The target is ErfK/YbiS/YcfS/YnhG from Clostridia.

Target sequence: MKLLSAIKSIFSKRKYRFSKNSTLENETYIIESTKFINTNNFYSKTNYFIWIDTANFKTNIFKGSNKNWVLIHSYLCSLGKPTEPTIKGTFYAGPKGYSFGEARGFRCLYYTQIKDNYLIHSIPYNLDGSIRDPRLGMRLTDGCVRLATENSKWIYDNVPSGTTIFIN

Starting binder: MIEEEIEETIKDISGAFIALIEEIKSGDPSNKEEIEMLMKNIIIFFIRLFELIEEYEKEKEKEK

Every structure and every effect on binding described here is computed, not measured.

## Round 1: Ala16

With the starting binder as the baseline, what does p.Ala16Ser do in its first helix? Predicted affinity falls sharply. Serine, like alanine, only grazes target Val70. On the binder's second helix, however, Lys40, Ile44 and Phe45 lose their packing against target Ile30, while Met37 picks up target Ile30 and Leu71. The polar hydroxyl may disturb how the helices sit together.

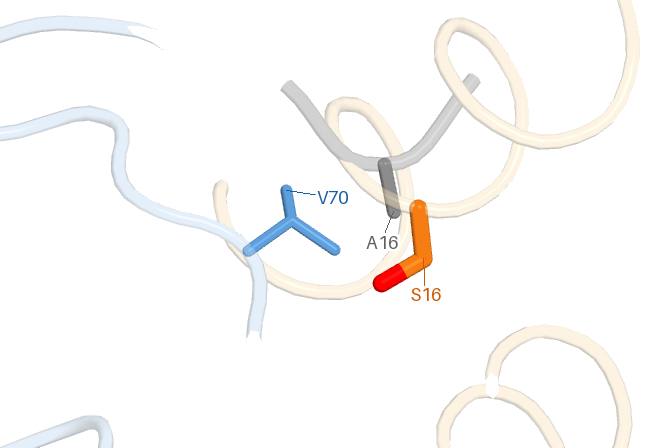
The site of p.Ala16Ser beside target Val70, with the old side chain gray, the new one orange and target residues blue. The close-ups each come from a single predicted structure, whose polar contacts are dashed; only those that persist from model to model count as bonds in the text.

## Round 2: Ile43

Does trimming a carbon from the binder's second helix with p.Ile43Val matter? The calculation has no real preference, so the baseline stays. Isoleucine rests against target Phe11, and valine against target Ile10 instead. One hydrophobic contact seems to stand in for the other.

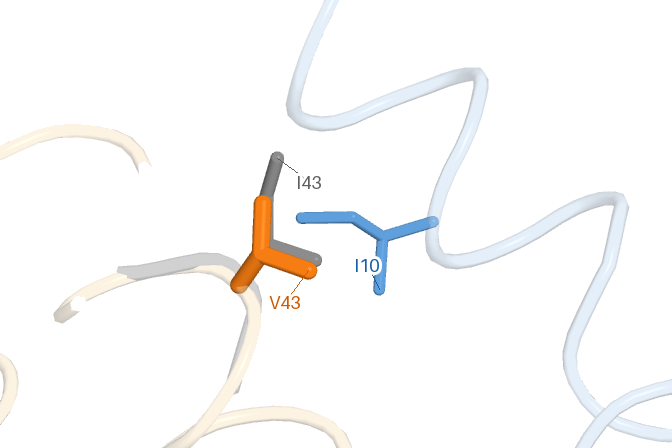
The site of p.Ile43Val with target Ile10, the old binder overlaid on the new pose.

## Round 3: Glu5

What if p.Glu5Leu removes a charge near the start of the first helix? The variant is far less likely to bind, by the model. Both side chains merely brush target Lys35, and binder Ile43 gains contact with target Tyr16, so the contacts do not explain the drop. A longer-range attraction between glutamate and lysine may be lost.

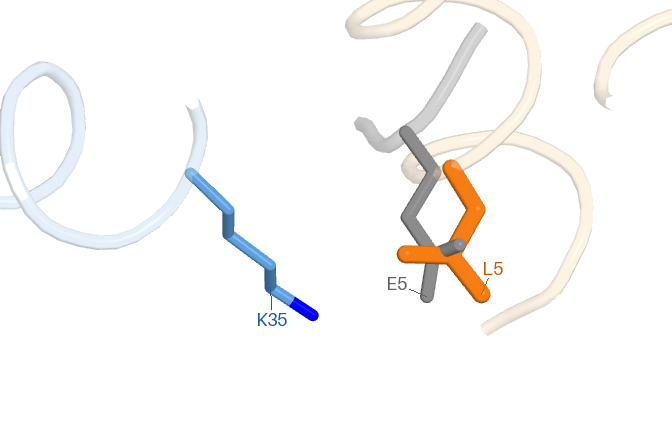
Binder substitution p.Glu5Leu near target Lys35.

## Round 4: Glu34

How does an aromatic ring fare early in the second helix, with p.Glu34Tyr? It is strongly disfavored by the calculation. Glutamate lies against target His73 and Trp154 and hydrogen-bonds to both, whereas the tyrosine variant cannot be placed reliably. A carboxylate can accept bonds from both ring NH groups, an arrangement a bulky phenol probably cannot reproduce.

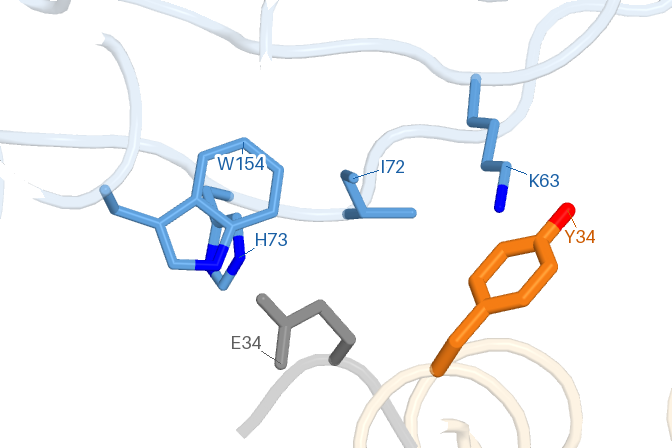
Binder substitution p.Glu34Tyr with target Lys63, Ile72, His73 and Trp154.

## Round 5: Ile44

What follows when p.Ile44Val shortens a side chain midway along the second helix? Predicted affinity rises, and this variant becomes the baseline. Valine keeps isoleucine's contacts with target Glu27, Ile30 and Ile31, and binder Met37 now reaches target Leu71. The smaller branched group may let the helix settle more comfortably while covering the same patch.

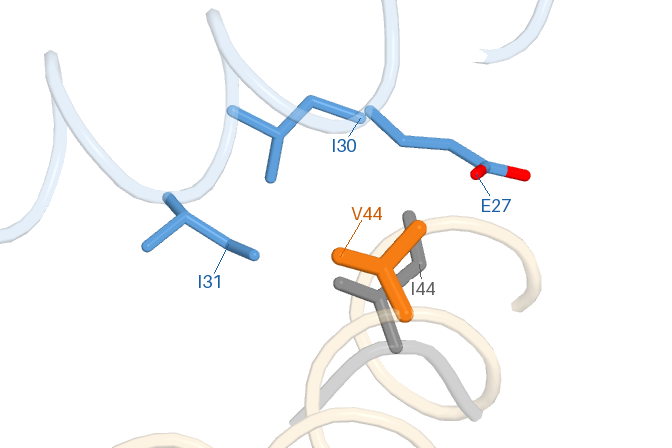
Binder substitution p.Ile44Val facing target Glu27, Ile30 and Ile31.

## Round 6: Leu38

Is there room for p.Leu38Tyr on the same helix? The variant underperforms badly in silico. Leucine sits against Ile72 on a target strand, but with tyrosine the model finds no dependable binding position. The longer, rigid ring and its polar tip probably fit poorly where aliphatic side chains meet.

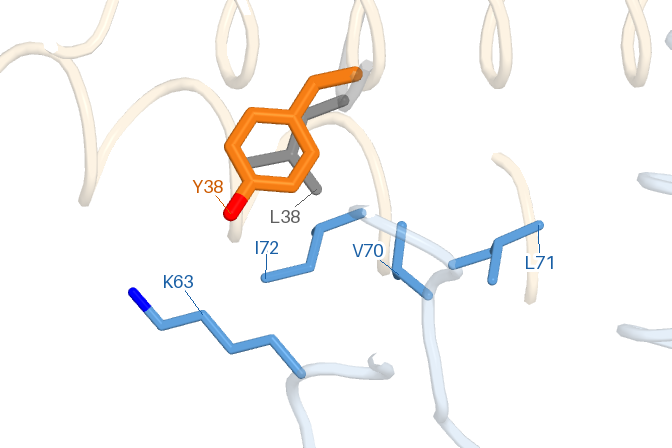
Binder substitution p.Leu38Tyr with target Lys63, Val70, Leu71 and Ile72.

## Round 7: Phe45

What happens when p.Phe45Glu trades a ring for a charge in the second helix? Predicted affinity falls steeply. Phenylalanine covers Ile30, Ile31 and Thr34 on a target helix, while the glutamate variant's placement is uncertain. This largely nonpolar surface would presumably offer a carboxylate little in return for shedding its water.

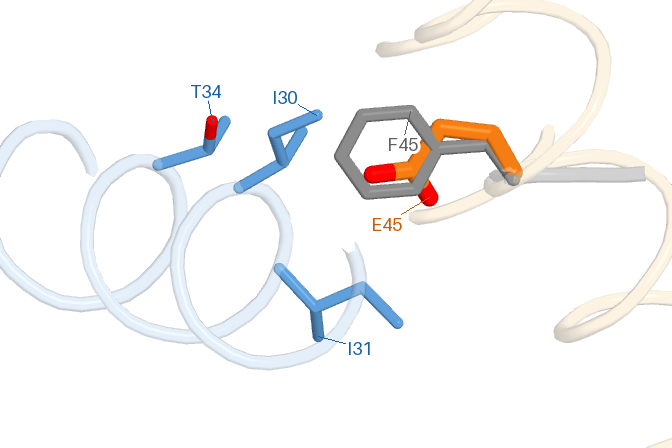
The p.Phe45Glu variant overlaid on the earlier design's pose, with target Ile30, Ile31 and Thr34.

## Round 8: Asp12

What about going from charged to hydrophobic, with p.Asp12Leu in the first helix? By the model, binding becomes much less likely. Aspartate skims target Thr34 and Asn38, whereas leucine packs against Thr34. Binder Leu38 and Arg48 gain contacts with target Val70 and Ile31, respectively, but binder Glu22 loses its salt bridge to target Lys63. That loss may contribute, though the contacts leave the size of the drop unexplained.

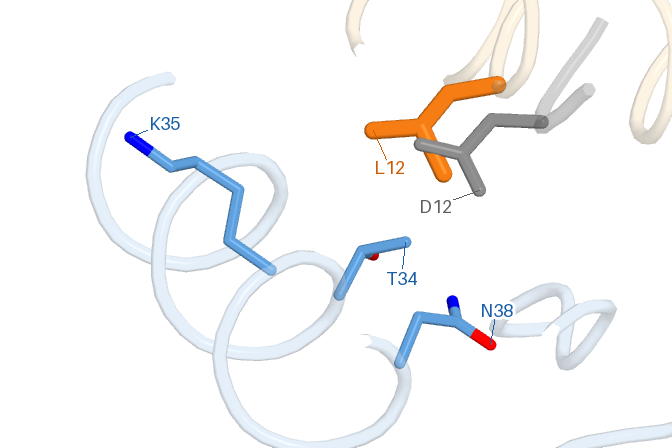
Binder substitution p.Asp12Leu near target Thr34, Lys35 and Asn38.

## Round 9: Ala16

Does the nonpolar p.Ala16Val behave differently from serine? It too is disfavored by the calculation, though less severely. Contact with target Val70 stays marginal and binder Arg48 gains target Ile31, but binder Glu22, Met37 and Leu38 let go of target Lys63, Leu71 and Ile72, respectively. Both replacements are larger than alanine, which suggests that space here is tight.

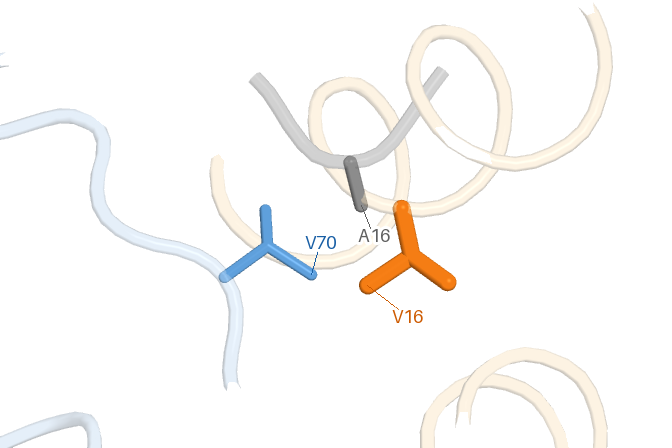
Binder substitution p.Ala16Val beside target Val70.

## Round 10: Gly15

One residue earlier, what does the added methyl of p.Gly15Ala bring? The variant outperforms the baseline in silico and replaces it, so Ala15 is carried forward with Val44. Glycine grazes target Val70, and alanine lightly meets target Asn68 as well. Binder Met37 loses target Leu71, and binder Glu54 its salt bridge to target Lys8, so contacts hardly explain the gain. Alanine's stronger preference for a helix may steady the binder.

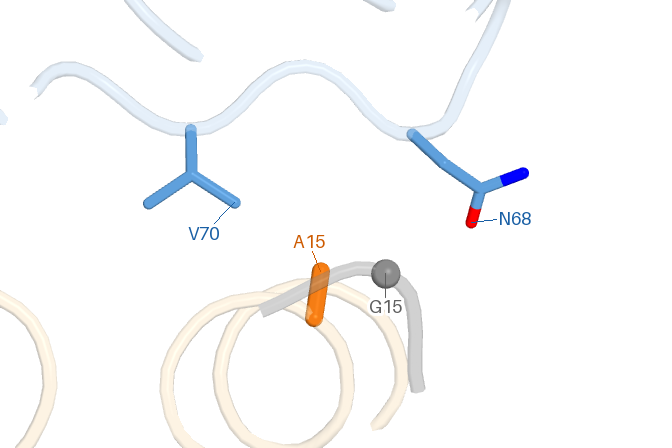
Binder substitution p.Gly15Ala near target Asn68 and Val70.

## Round 11: Ile43

Does p.Ile43Val act differently on this baseline? Predicted affinity is again essentially unchanged, and isoleucine stays. By now Ile43 has no consistent target partner. Valine just reaches target Ile10, while binder Arg48 gains target Ile31. The position appears peripheral.

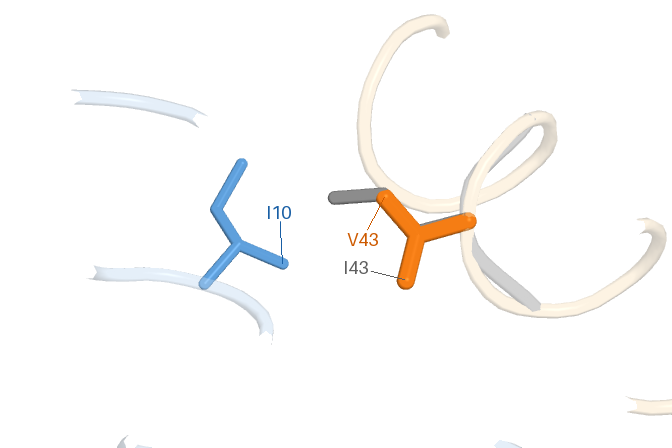
The site of p.Ile43Val with target Ile10, the old binder superposed on the new pose.

## Round 12: Lys11

What comes of p.Lys11Arg, which keeps a positive charge on the first helix? It performs on a par with the baseline in silico and is not kept. Lysine has no lasting target contact, whereas arginine lies against Asn68 in a target loop. Binder Ala15 also settles against that asparagine, and binder Glu8 forms a salt bridge with target Lys35. These additions may be too exposed to water to be worth much.

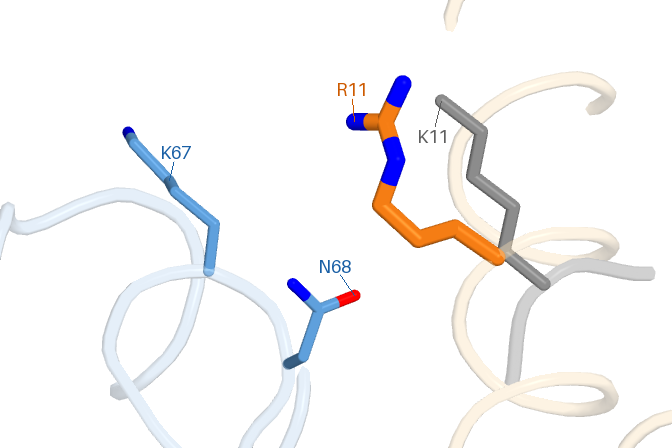
Binder substitution p.Lys11Arg with target Lys67 and Asn68.

## Round 13: Phe50

How does p.Phe50Leu, which removes a ring late in the second helix, compare? It is about as likely to bind, by the model, and phenylalanine remains. The ring contacts target Ile7, Lys8 and Phe11. Leucine instead meets target Leu4 and Ile7, and binder Glu54 regains its salt bridge to target Lys8, which may even out the exchange.

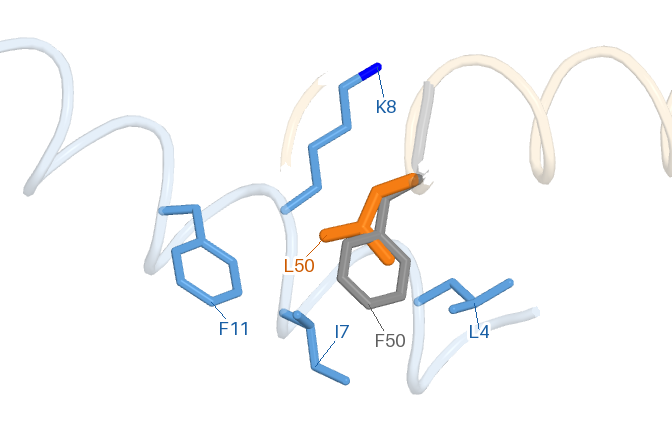
The site of p.Phe50Leu with target Leu4, Ile7, Lys8 and Phe11, the old binder overlaid on the new pose.

## Round 14: Phe50

And if p.Phe50His puts a smaller, more polar ring there? Predicted affinity holds roughly level, leaving the baseline in place. Histidine keeps target Phe11 but gives up target Ile7 and Lys8. Broad coverage of this target helix seems to matter little.

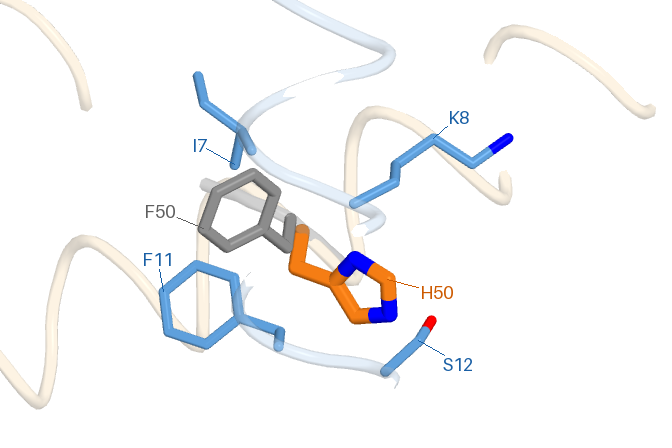
Binder substitution p.Phe50His with target Ile7, Lys8, Phe11 and Ser12.

## Round 15: Glu5

Back in the first helix, what is the effect of p.Glu5Ile? The variant underperforms in silico. Glutamate's faint contact with target Lys35 disappears, although binder Arg48 gains target Ile31 and binder Glu54 pairs with target Lys8. Both leucine and isoleucine do worse here, suggesting that charge or polarity matters more than the slight contact implies.

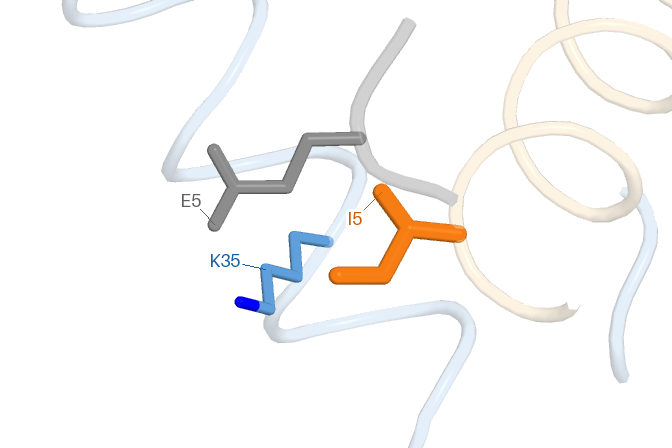
Binder substitution p.Glu5Ile near target Lys35.

## Round 16: Val44

With target Glu27 nearby, how does p.Val44Arg fare? The calculation disfavors it heavily. Valine nestles against target Glu27, Ile30 and Ile31, while arginine leaves the binder without a convincing docked position. A salt bridge is conceivable, but a long, charged side chain probably crowds a site where even isoleucine does less well than valine.

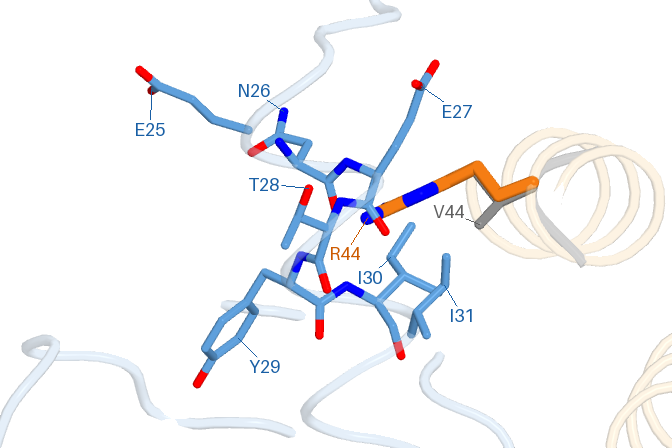
The p.Val44Arg variant overlaid on the earlier design's pose, with target residues Glu25 through Ile31.

## Round 17: Phe45

What does p.Phe45Gln, polar but uncharged, do where glutamate was tried? Predicted affinity again falls a long way. Phenylalanine's packing against target Ile30, Ile31 and Thr34 dwindles to glancing contact with Ile31 and Thr34. Binder Asp12 gains target Thr34 and a hydrogen bond to target Asn38, and binder Asn41 meets target Ile30, but binder Glu22 loses target Lys63. Since both replacements suffer, the missing hydrophobic ring is a likelier cause than charge alone.

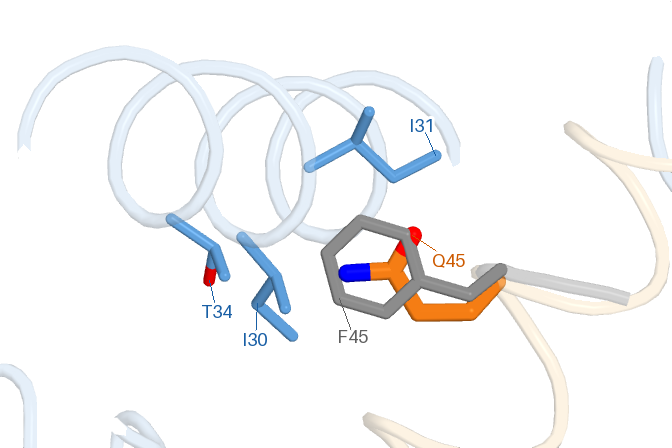
Binder substitution p.Phe45Gln facing target Ile30, Ile31 and Thr34.

## Round 18: Phe50

How does the branched side chain of p.Phe50Ile compare with the ring? The two are about even in silico, and the baseline stands. Isoleucine preserves the contacts with target Ile7, Lys8 and Phe11, while binder Phe46 gains target Phe11 and binder Arg48 gains target Ile31. Aromaticity appears dispensable here.

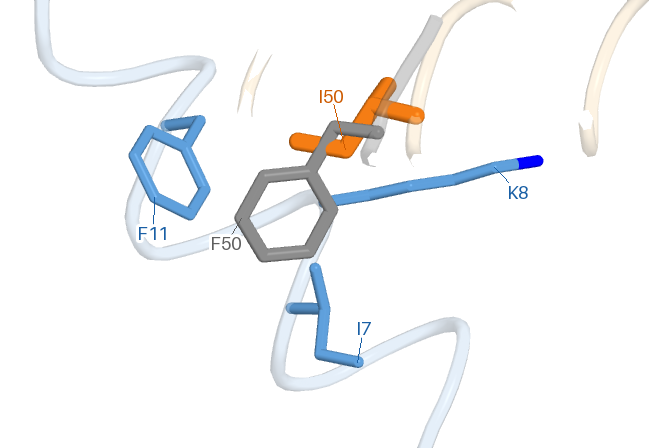
Binder substitution p.Phe50Ile with target Ile7, Lys8 and Phe11.

## Round 19: Asp12

What does p.Asp12Tyr do where leucine was tried? Predicted affinity scarcely moves, so aspartate is retained. Its light contact with target Thr34 and Asn38 gives way to tyrosine's fuller packing against both and against target Lys35. Binder Glu22 loses its bridge to target Lys63, as it does with leucine, so that loss alone cannot explain leucine's result. Tyrosine's wider reach or polar hydroxyl may compensate.

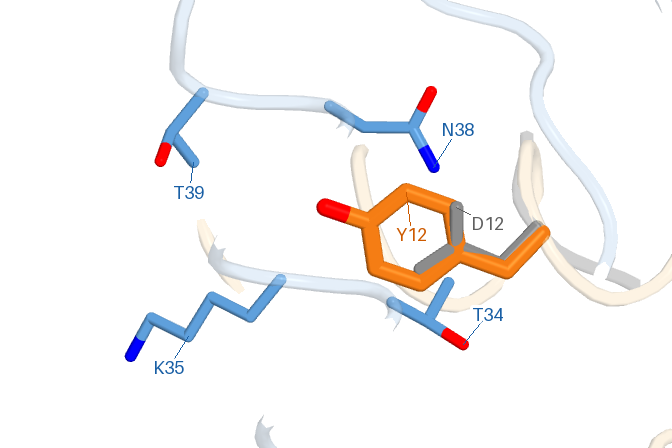
Binder substitution p.Asp12Tyr with target Thr34, Lys35, Asn38 and Thr39.

## What the predictions favor

The best design combines p.Gly15Ala and p.Ile44Val. It outperforms the starting binder in silico, and its interface is modelled with confidence.

Final binder: MIEEEIEETIKDISAAFIALIEEIKSGDPSNKEEIEMLMKNIIVFFIRLFELIEEYEKEKEKEK

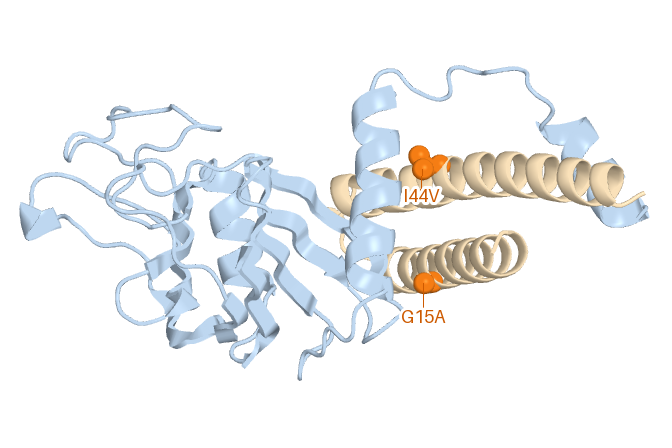
The whole final complex, with the target pale blue, the binder pale orange and side chains that differ from the start as orange spheres.

The binder's second helix carries most of the modelled interface. Against the target helix bearing Ile30 and Ile31, the predictions favor a compact hydrophobic residue at binder position 44 beside a large nonpolar ring at 45. They also favor an aliphatic Leu38 against target Ile72, and a hydrogen-bond acceptor, Glu34, facing target His73 and Trp154. Binder Asn41 bonds to the backbone of target Leu71, and binder Glu22 and Glu23 pair with target Lys63, though no round substitutes these residues.

On the binder's first helix, the calculation prefers alanine at 15 and 16, glutamate at 5, and aspartate or tyrosine at 12. Binder positions 11, 43 and 50 tolerate the replacements tried, and extra contacts alone do not reliably raise predicted affinity. The predictions argue against tyrosine at 34 or 38, arginine at 44, polar side chains at 45, anything larger than alanine at 16, and aliphatic replacements for the acids at 5 and 12.